# Reshaping a minibinder for a DNA alkylation repair protein

The target, a DNA alkylation repair protein from Bacillaceae: MNSYIQELVNVYSKHTDVEYAEWSKKYLRNQFEFLGIRSPIRRTLTKQFMKEHGLPTESNRKDIILMLWDLPEREYQKAALDILEKEKKNLCAEDMPWLVNLIVSK

The starting minibinder, 92 residues long: VNIQEFLSVIIEILRFFEDIEDDDDEEGRKRYLRIAKKLTELAEEWEKEYKKKSGDGNGESYISIAAIIFYEINFRFIQRLREKKEEREEEQ

Computed backbone of the complex, before any changes:
Amino acid sequence: MNSYIQELVNVYSKHTDVEYAEWSKKYLRNQFEFLGIRSPIRRTLTKQFMKEHGLPTESNRKDIILMLWDLPEREYQKAALDILEKEKKNLCAEDMPWLVNLIVSK
Amino acid sequence: VNIQEFLSVIIEILRFFEDIEDDDDEEGRKRYLRIAKKLTELAEEWEKEYKKKSGDGNGESYISIAAIIFYEINFRFIQRLREKKEEREEEQ
Repeated sequence: MNSYIQELVNVYSKHTDVEYAEWSKKYLRNQFEFLGIRSPIRRTLTKQFMKEHGLPTESNRKDIILMLWDLPEREYQKAALDILEKEKKNLCAEDMPWLVNLIVSK
Repeated sequence: VNIQEFLSVIIEILRFFEDIEDDDDEEGRKRYLRIAKKLTELAEEWEKEYKKKSGDGNGESYISIAAIIFYEINFRFIQRLREKKEEREEEQ
């Protein structure tokens, strides 16, 4: 597993709530798995993570986003979006097809 | 067409789908309409650029991307409203 992603997984795994995860899964008709991290906490954890570990490099940005998108738990896709929002100015026309594919894949 | 503006709208759409369960129906509708308006404006600008250039596939690509995005926005937004309505009715 990529070391950047592994560290994010380590951070998120310390803040799981099993009951909230089960509620979230049921609320979305079992379409997704969840860690059970409430949104304000998740946003804070991700902001701190990016401050401590930085953002992906130009060479691995796409791979990191796609790996997070492929993880089962919904919170990782939300983390991928947090990273993309910080990277917005660094995206280019070549990124358009795979970014659109994120919309249609979930 | 400003590619960075187009990319920004795509990210806004992805964020909209992430946050839709947090918004009430009225706020979700406002965000949907704002996004749809931006996409329409960008698609129109891209169509004008495509008509000026003969044989350029880039213009056609952006128009096709906008159409795909409109389809996904409508489908997911309507589905979300149906799910929220059903949940409220079950709780009564």

The site was mostly helical. The target offered a hydrophobic surface, including Trp69, Leu81, Leu91, Met96, Leu99, Val100 and Ile103, bordered by charged residues such as Lys78, Asp82, Glu85 and Lys106. The binder laid its first helix along this surface, while its third helix covered the target's Val100 and Ile103 and reached toward Arg29.

Every structure and outcome we will discuss came from prediction, and none was measured in an experiment.

## R80K and E83R

With R80K and E83R in helix 3, the design ranked about the same, so the starting sequence remained the current lead. The binder's Arg80 had only grazed the target's Tyr27 and Leu28, and lysine found no lasting partner. Position 83 went from resting against the target's Arg29 to brushing it and Gln31. These contacts apparently mattered little.

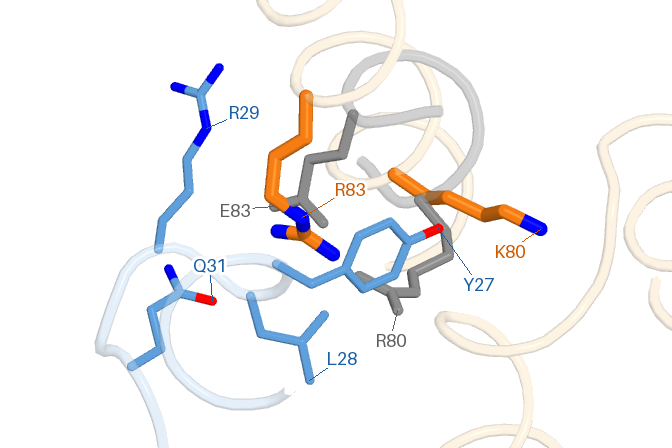
R80K and E83R near the target's Tyr27, Leu28, Arg29 and Gln31, with old side chains gray, new ones orange and target residues blue. In every panel, a dashed line is a polar contact in that particular model; the discussion ignores those that don't recur across predictions.

## L14Y

L14Y was computed to be unfavorable and was dropped. This helix 1 leucine had nestled among the target's Trp69, Leu81, Leu102 and Ile103. With tyrosine, the binder could not be placed reliably, perhaps because a larger ring with a polar hydroxyl did not fit that hydrophobic pocket.

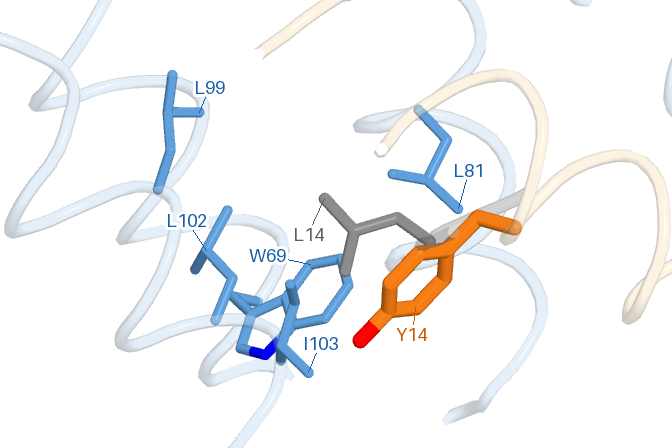
L14Y laid onto the earlier pose, among the target's Trp69, Leu81, Leu102 and Ile103.

## I3Q and F77H

The design carrying I3Q and F77H ranked worse and was set aside. The binder's Ile3 had touched the target's Ala93 and Met96, whereas its Phe77 had no regular partner there. The new binding arrangement was uncertain, so we cannot tell which of these more polar replacements was responsible.

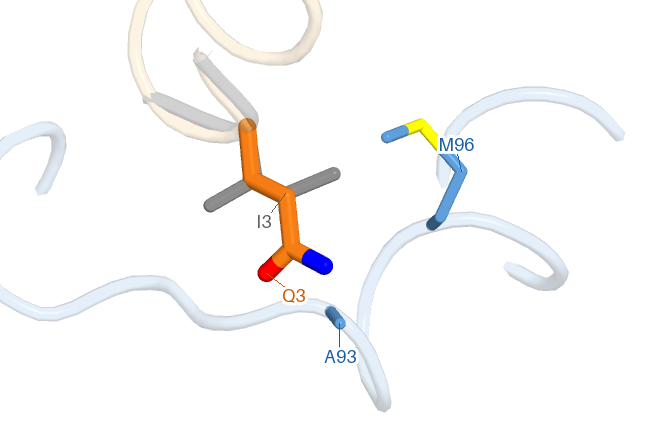
I3Q beside the target's Ala93 and Met96.

## I65M

I65M was predicted to be harmless, but offered no gain and was not kept. In helix 3, isoleucine had rested on the target's Val100, and methionine reached Met96 as well. Either hydrophobic side chain seemed adequate.

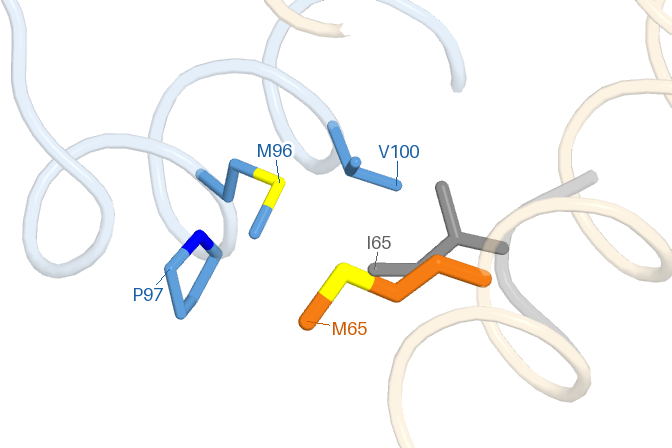
I65M beside the target's Met96, Pro97 and Val100.

## I11V, R15K and E18F

Predicted affinity hardly moved with I11V, R15K and E18F, and the current lead stood. Along helix 1, Val11 lost touch with the target's Lys88, while Lys15 preserved the salt bridges to its Asp82 and Glu85. Position 18, previously against the target's Leu81, now also met Trp69, Arg74, Gln77 and Lys78. Gains and losses may have cancelled.

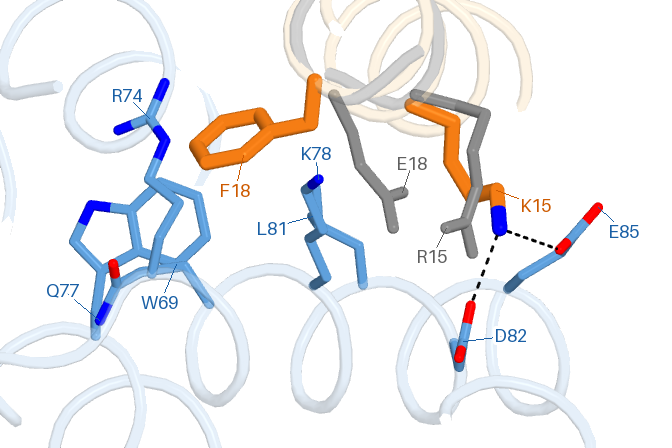
E18F and R15K with the target's Trp69, Arg74, Leu81, Asp82 and Glu85.

## I69K

I69K was predicted to stabilize the complex, and this design became the current lead. Isoleucine had contacted the target's Ile103. Lysine extended from helix 3 across Ile103, Val104 and Lys106, and hydrogen-bonded to the Lys106 backbone. Its long hydrocarbon stem and polar tip probably suited this edge of the hydrophobic surface, although the binder's Glu72 lost its packing there.

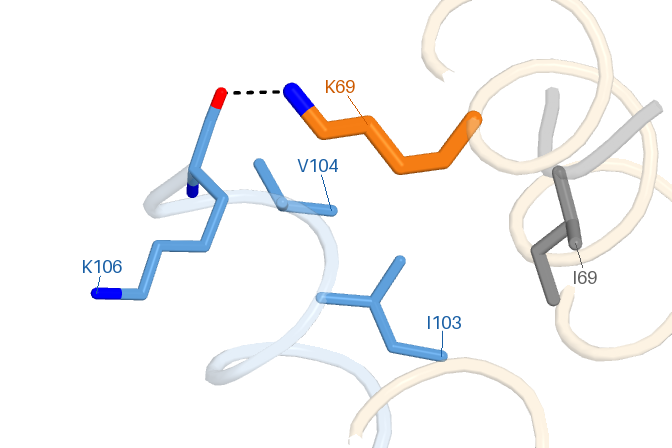
I69K by the target's Ile103, Val104 and Lys106, with the old binder laid onto the new pose.

## F6Q, R15I and I65V

Together, F6Q, R15I and I65V decreased predicted affinity and were discarded. Glutamine only skimmed the target's Met96, where phenylalanine had packed. Isoleucine at 15 retained the target's Leu81 but gave up the salt bridges, and valine at 65 touched its Val100 and Val104. Lost aromatic packing is one plausible cause, though no swap was isolated.

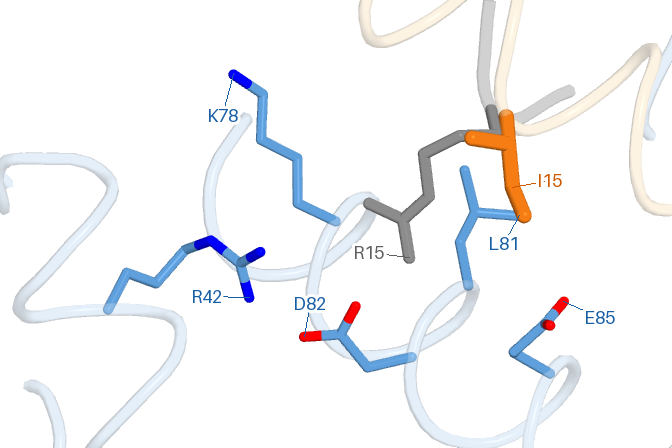
R15I among the target's Arg42, Leu81, Asp82 and Glu85.

## L7I, E18F and E83R

The combination of L7I, E18F and E83R ranked better, and all three were carried forward. The binder's Ile7 kept the target's Leu91, Cys92 and Met96 and added Leu99. In the preceding lead, Glu18 had formed salt bridges with the target's Arg74 and Lys106; phenylalanine instead packed against both, along with Trp69, Gln77 and Leu81.

Meanwhile, position 83 traded a salt bridge with the target's Arg29 for a close approach of like charges. Better packing along helix 1 may have outweighed that, but the credit belongs to the group.

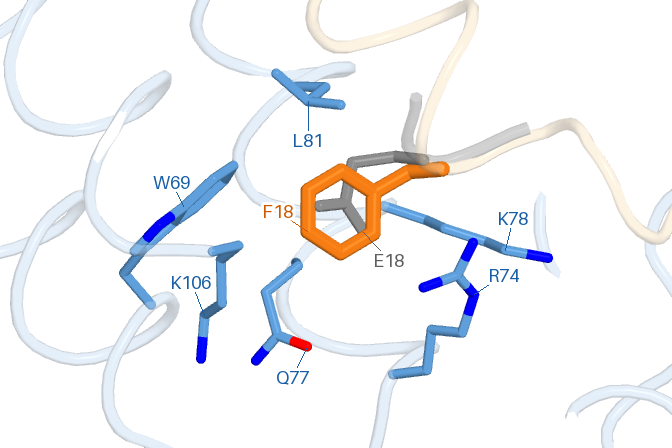
E18F among the target's Trp69, Arg74, Gln77, Leu81 and Lys106.

## W46L and I65E

W46L with I65E was predicted to be harmful, so neither stayed. Position 46, in helix 2, made no sustained target contact either way. Glutamate at 65 lost the target's Val100, a hydrophobic partner unlikely to welcome a charge. Removing tryptophan might also have disturbed the binder's own fold.

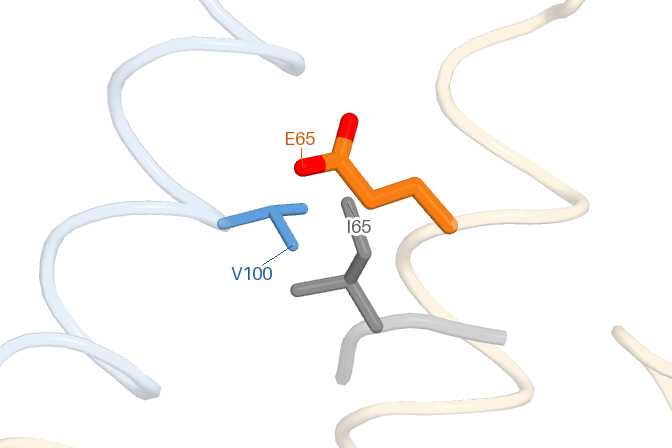
I65E near the target's Val100, with the old binder laid onto the new pose.

## E87I

E87I was computed to be neutral and was not adopted. Near the end of helix 3, glutamate had brushed the target's Arg29, whereas isoleucine settled against its Tyr27. A new contact on the periphery seemed to be worth little.

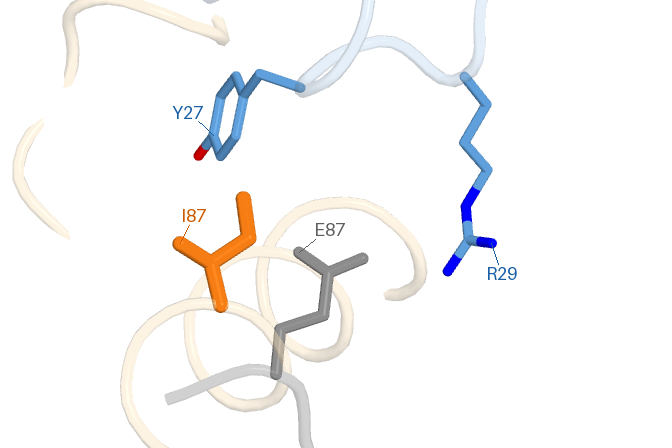
E87I near the target's Tyr27 and Arg29.

## F17K

Predicted affinity increased with F17K, which joined the current lead. The helix 1 phenylalanine had leaned on the target's Phe32 and Lys106, with a backbone hydrogen bond to Arg74. Lysine instead hydrogen-bonded to the backbone of Lys106, despite lying near the positive Arg74. That bond may have helped, but packing also shifted elsewhere, with the binder's Phe6 reaching the target's Val100.

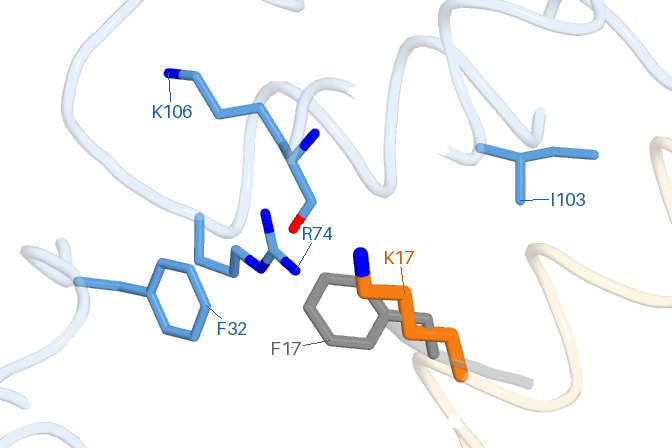
F17K with the target's Phe32, Arg74, Ile103 and Lys106.

## L14I and K84P

L14I and K84P were predicted to destabilize the complex and were left behind. The binder's Ile14 met the same pocket residues as leucine, and position 84 lost only a glancing touch on the target's Tyr27. The contacts explain little here. Proline may have disrupted helix 3, or isoleucine's branching may have fitted less well.

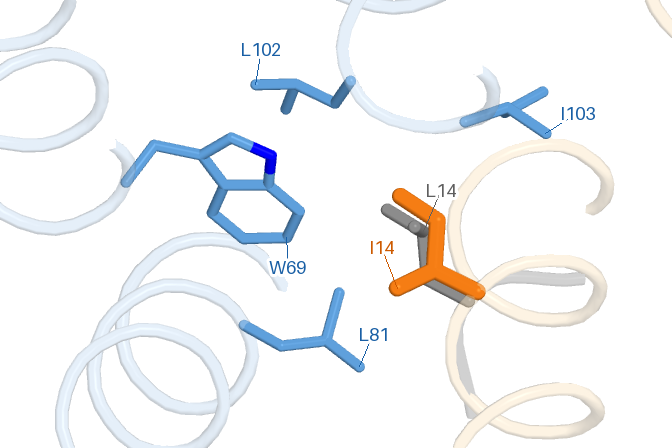
L14I among the target's Trp69, Leu81, Leu102 and Ile103.

## I7V and Y62F

With I7V and Y62F, the design ranked far worse, leaving the current lead in place. The smaller Val7 kept the target's Leu91 and picked up Lys88, but lost Cys92 and Leu99. In helix 3, Phe62 retained the target's Met96 and Pro97 but lost Val100. Thinner coverage of the hydrophobic surface is a likely explanation.

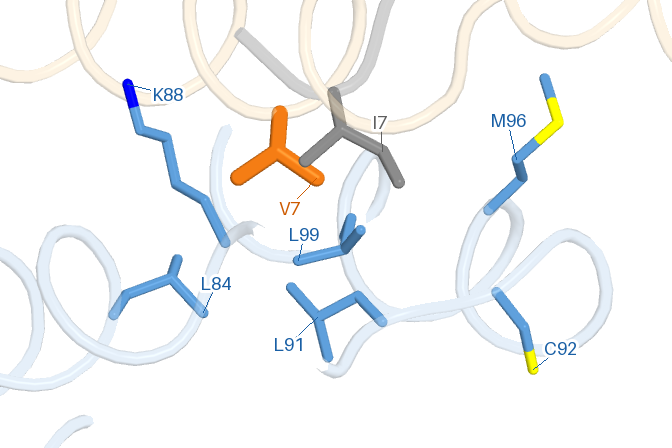
I7V by the target's Lys88, Leu91, Cys92 and Leu99.

## R15Q and D23G

R15Q with D23G was computed to be favorable, and both entered the current lead. Glutamine still lay against the target's Leu81, giving up the salt bridges to Asp82 and Glu85 but removing a positive charge near Arg42. In the binder's loop, glycine surrendered a hydrogen bond and most contact with the target's Tyr27. Reduced repulsion or a freer loop may have compensated, and the binder's Phe18 also regained the target's Arg74.

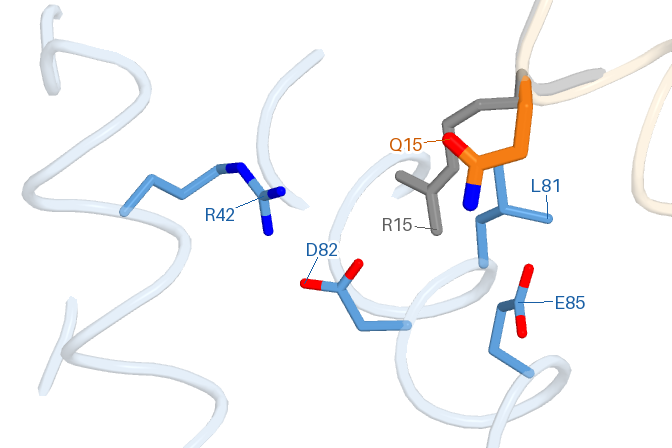
R15Q among the target's Arg42, Leu81, Asp82 and Glu85.

## I11V

On its own, I11V sharply decreased predicted affinity and was rejected. Valine held on to the target's Leu84 and Glu85 but again fell short of Lys88, suggesting that isoleucine's extra carbon filled useful space. When this swap appeared earlier, its companions or the different background may have hidden the cost.

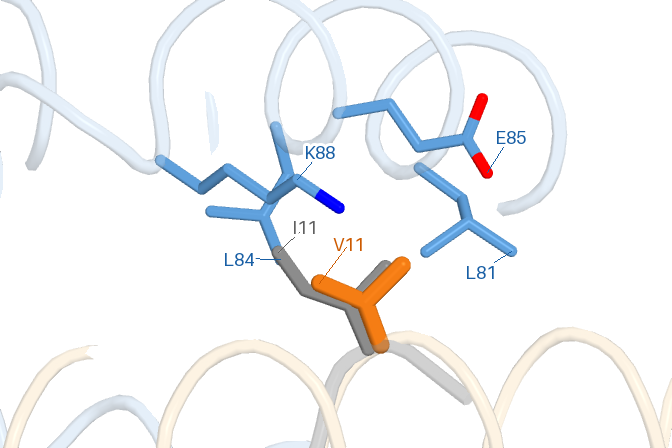
I11V beside the target's Leu84, Glu85 and Lys88.

## I7L and F70L

Pairing I7L with F70L gave a design that ranked worse and went no further. Leucine at 7 kept the target's Leu91, Cys92 and Leu99 and added Met96, while the binder's position 70 had no stable target contact before or after. These contacts do not account for the decline.

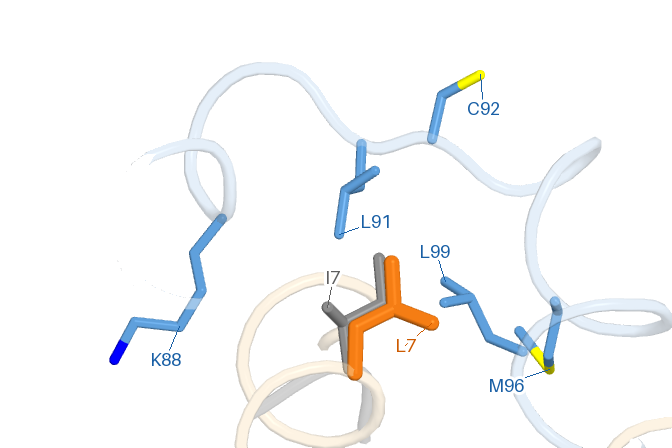
I7L with the target's Leu91, Cys92, Met96 and Leu99.

## I7L and I13V

I7L with I13V was computed to be strongly unfavorable, and the current lead held. This time the binder's Leu7 exchanged the target's Leu99 for Met96. Valine at 13 still touched the target's Ile103, though with less bulk. Either swap could have loosened the fit of helix 1.

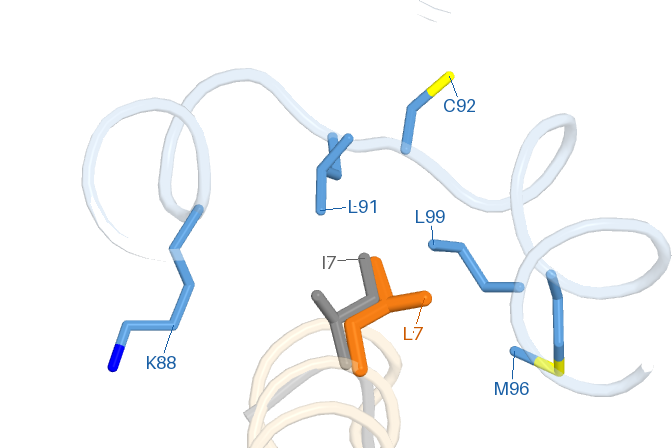
I7L near the target's Leu91, Cys92, Met96 and Leu99.

## I7L, G23M and Y62F

Predicted affinity decreased with I7L, G23M and Y62F, and none was retained. Leucine again met the target's Met96 in place of Leu99. The loop methionine found no lasting partner, and phenylalanine preserved tyrosine's contacts. Every return to leucine at 7 had fared worse, which suggests a preference for isoleucine, although other swaps always came along.

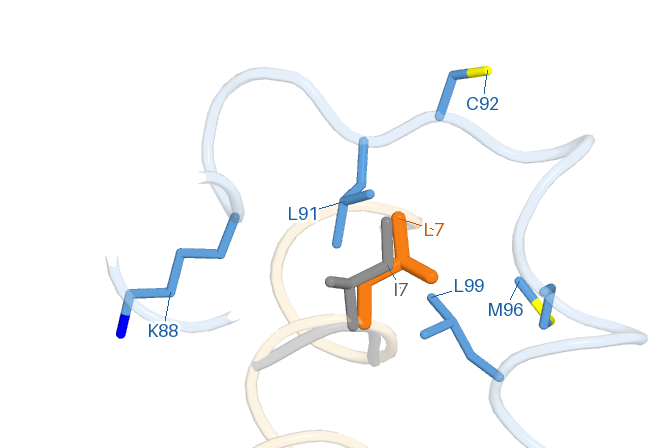
I7L beside the target's Lys88, Leu91, Met96 and Leu99.

## G23A, Y62E and R80Y

G23A, Y62E and R80Y were predicted to destabilize the complex greatly and were not kept. Glutamate at 62 abandoned the target's Met96, Pro97 and Val100. Alanine, like glycine, merely grazed the target's Tyr27, and position 80 lost its faint contacts. The whole binder shifted, and its Ile65 and Lys69 came away from the target's Val100 and Ile103, respectively. A charge facing that hydrophobic patch is the likeliest cause, though it was not tested alone.

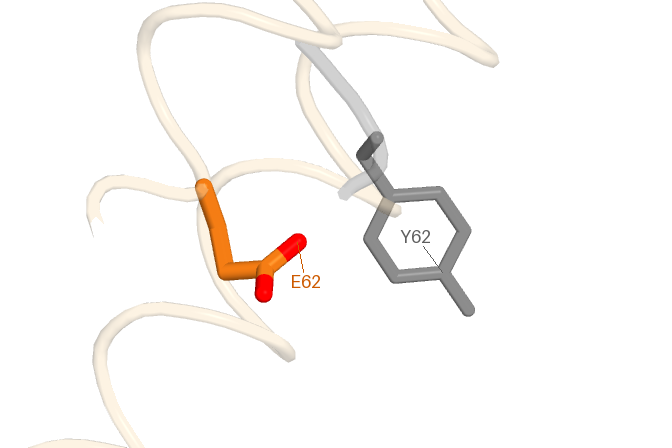
Y62E, with the old binder laid onto the new pose and no target residue close enough to draw.

## L7I, R15Q, F17K, E18F, D23G, I69K and E83R together

The best design overall: VNIQEFISVIIEILQFKFDIEDGDDEEGRKRYLRIAKKLTELAEEWEKEYKKKSGDGNGESYISIAAIKFYEINFRFIQRLRRKKEEREEEQ

Carrying these seven swaps, it ranked far better than the start, and its interface was predicted with confidence.

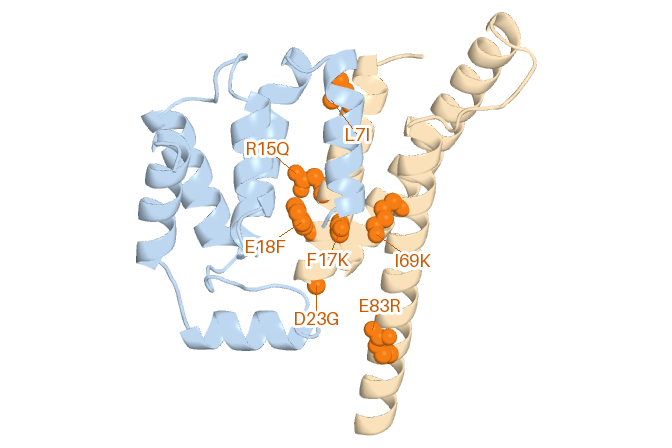
The final complex, with the target pale blue, the binder pale orange and side chains that differ from the start as orange spheres.

## What this target wants from a binder

The predictions favored a closely fitted hydrophobic face on helix 1. That meant isoleucine at 7 against the target's Leu91, Cys92 and Leu99, isoleucine at 11 reaching its Lys88, and leucine at 14 in the pocket by its Trp69. The binder's Ile3, Phe6, Ile10, Ile13 and Phe18 completed that face. On helix 3, they favored tyrosine at 62 and a hydrophobic residue at 65 over the target's Val100.

At the edges, the predictions preferred lysine at binder positions 17 and 69, near the target's Lys106, and each was supported by a single swap. Neutral glutamine at 15 with glycine at 23 also did well, despite the lost salt bridges.

What they disfavored was shrinking binder position 11 or putting tyrosine at 14. Combined swaps also argued against valine at 7 or 13, glutamine at 3 or 6, glutamate at 62 or 65, and proline within helix 3.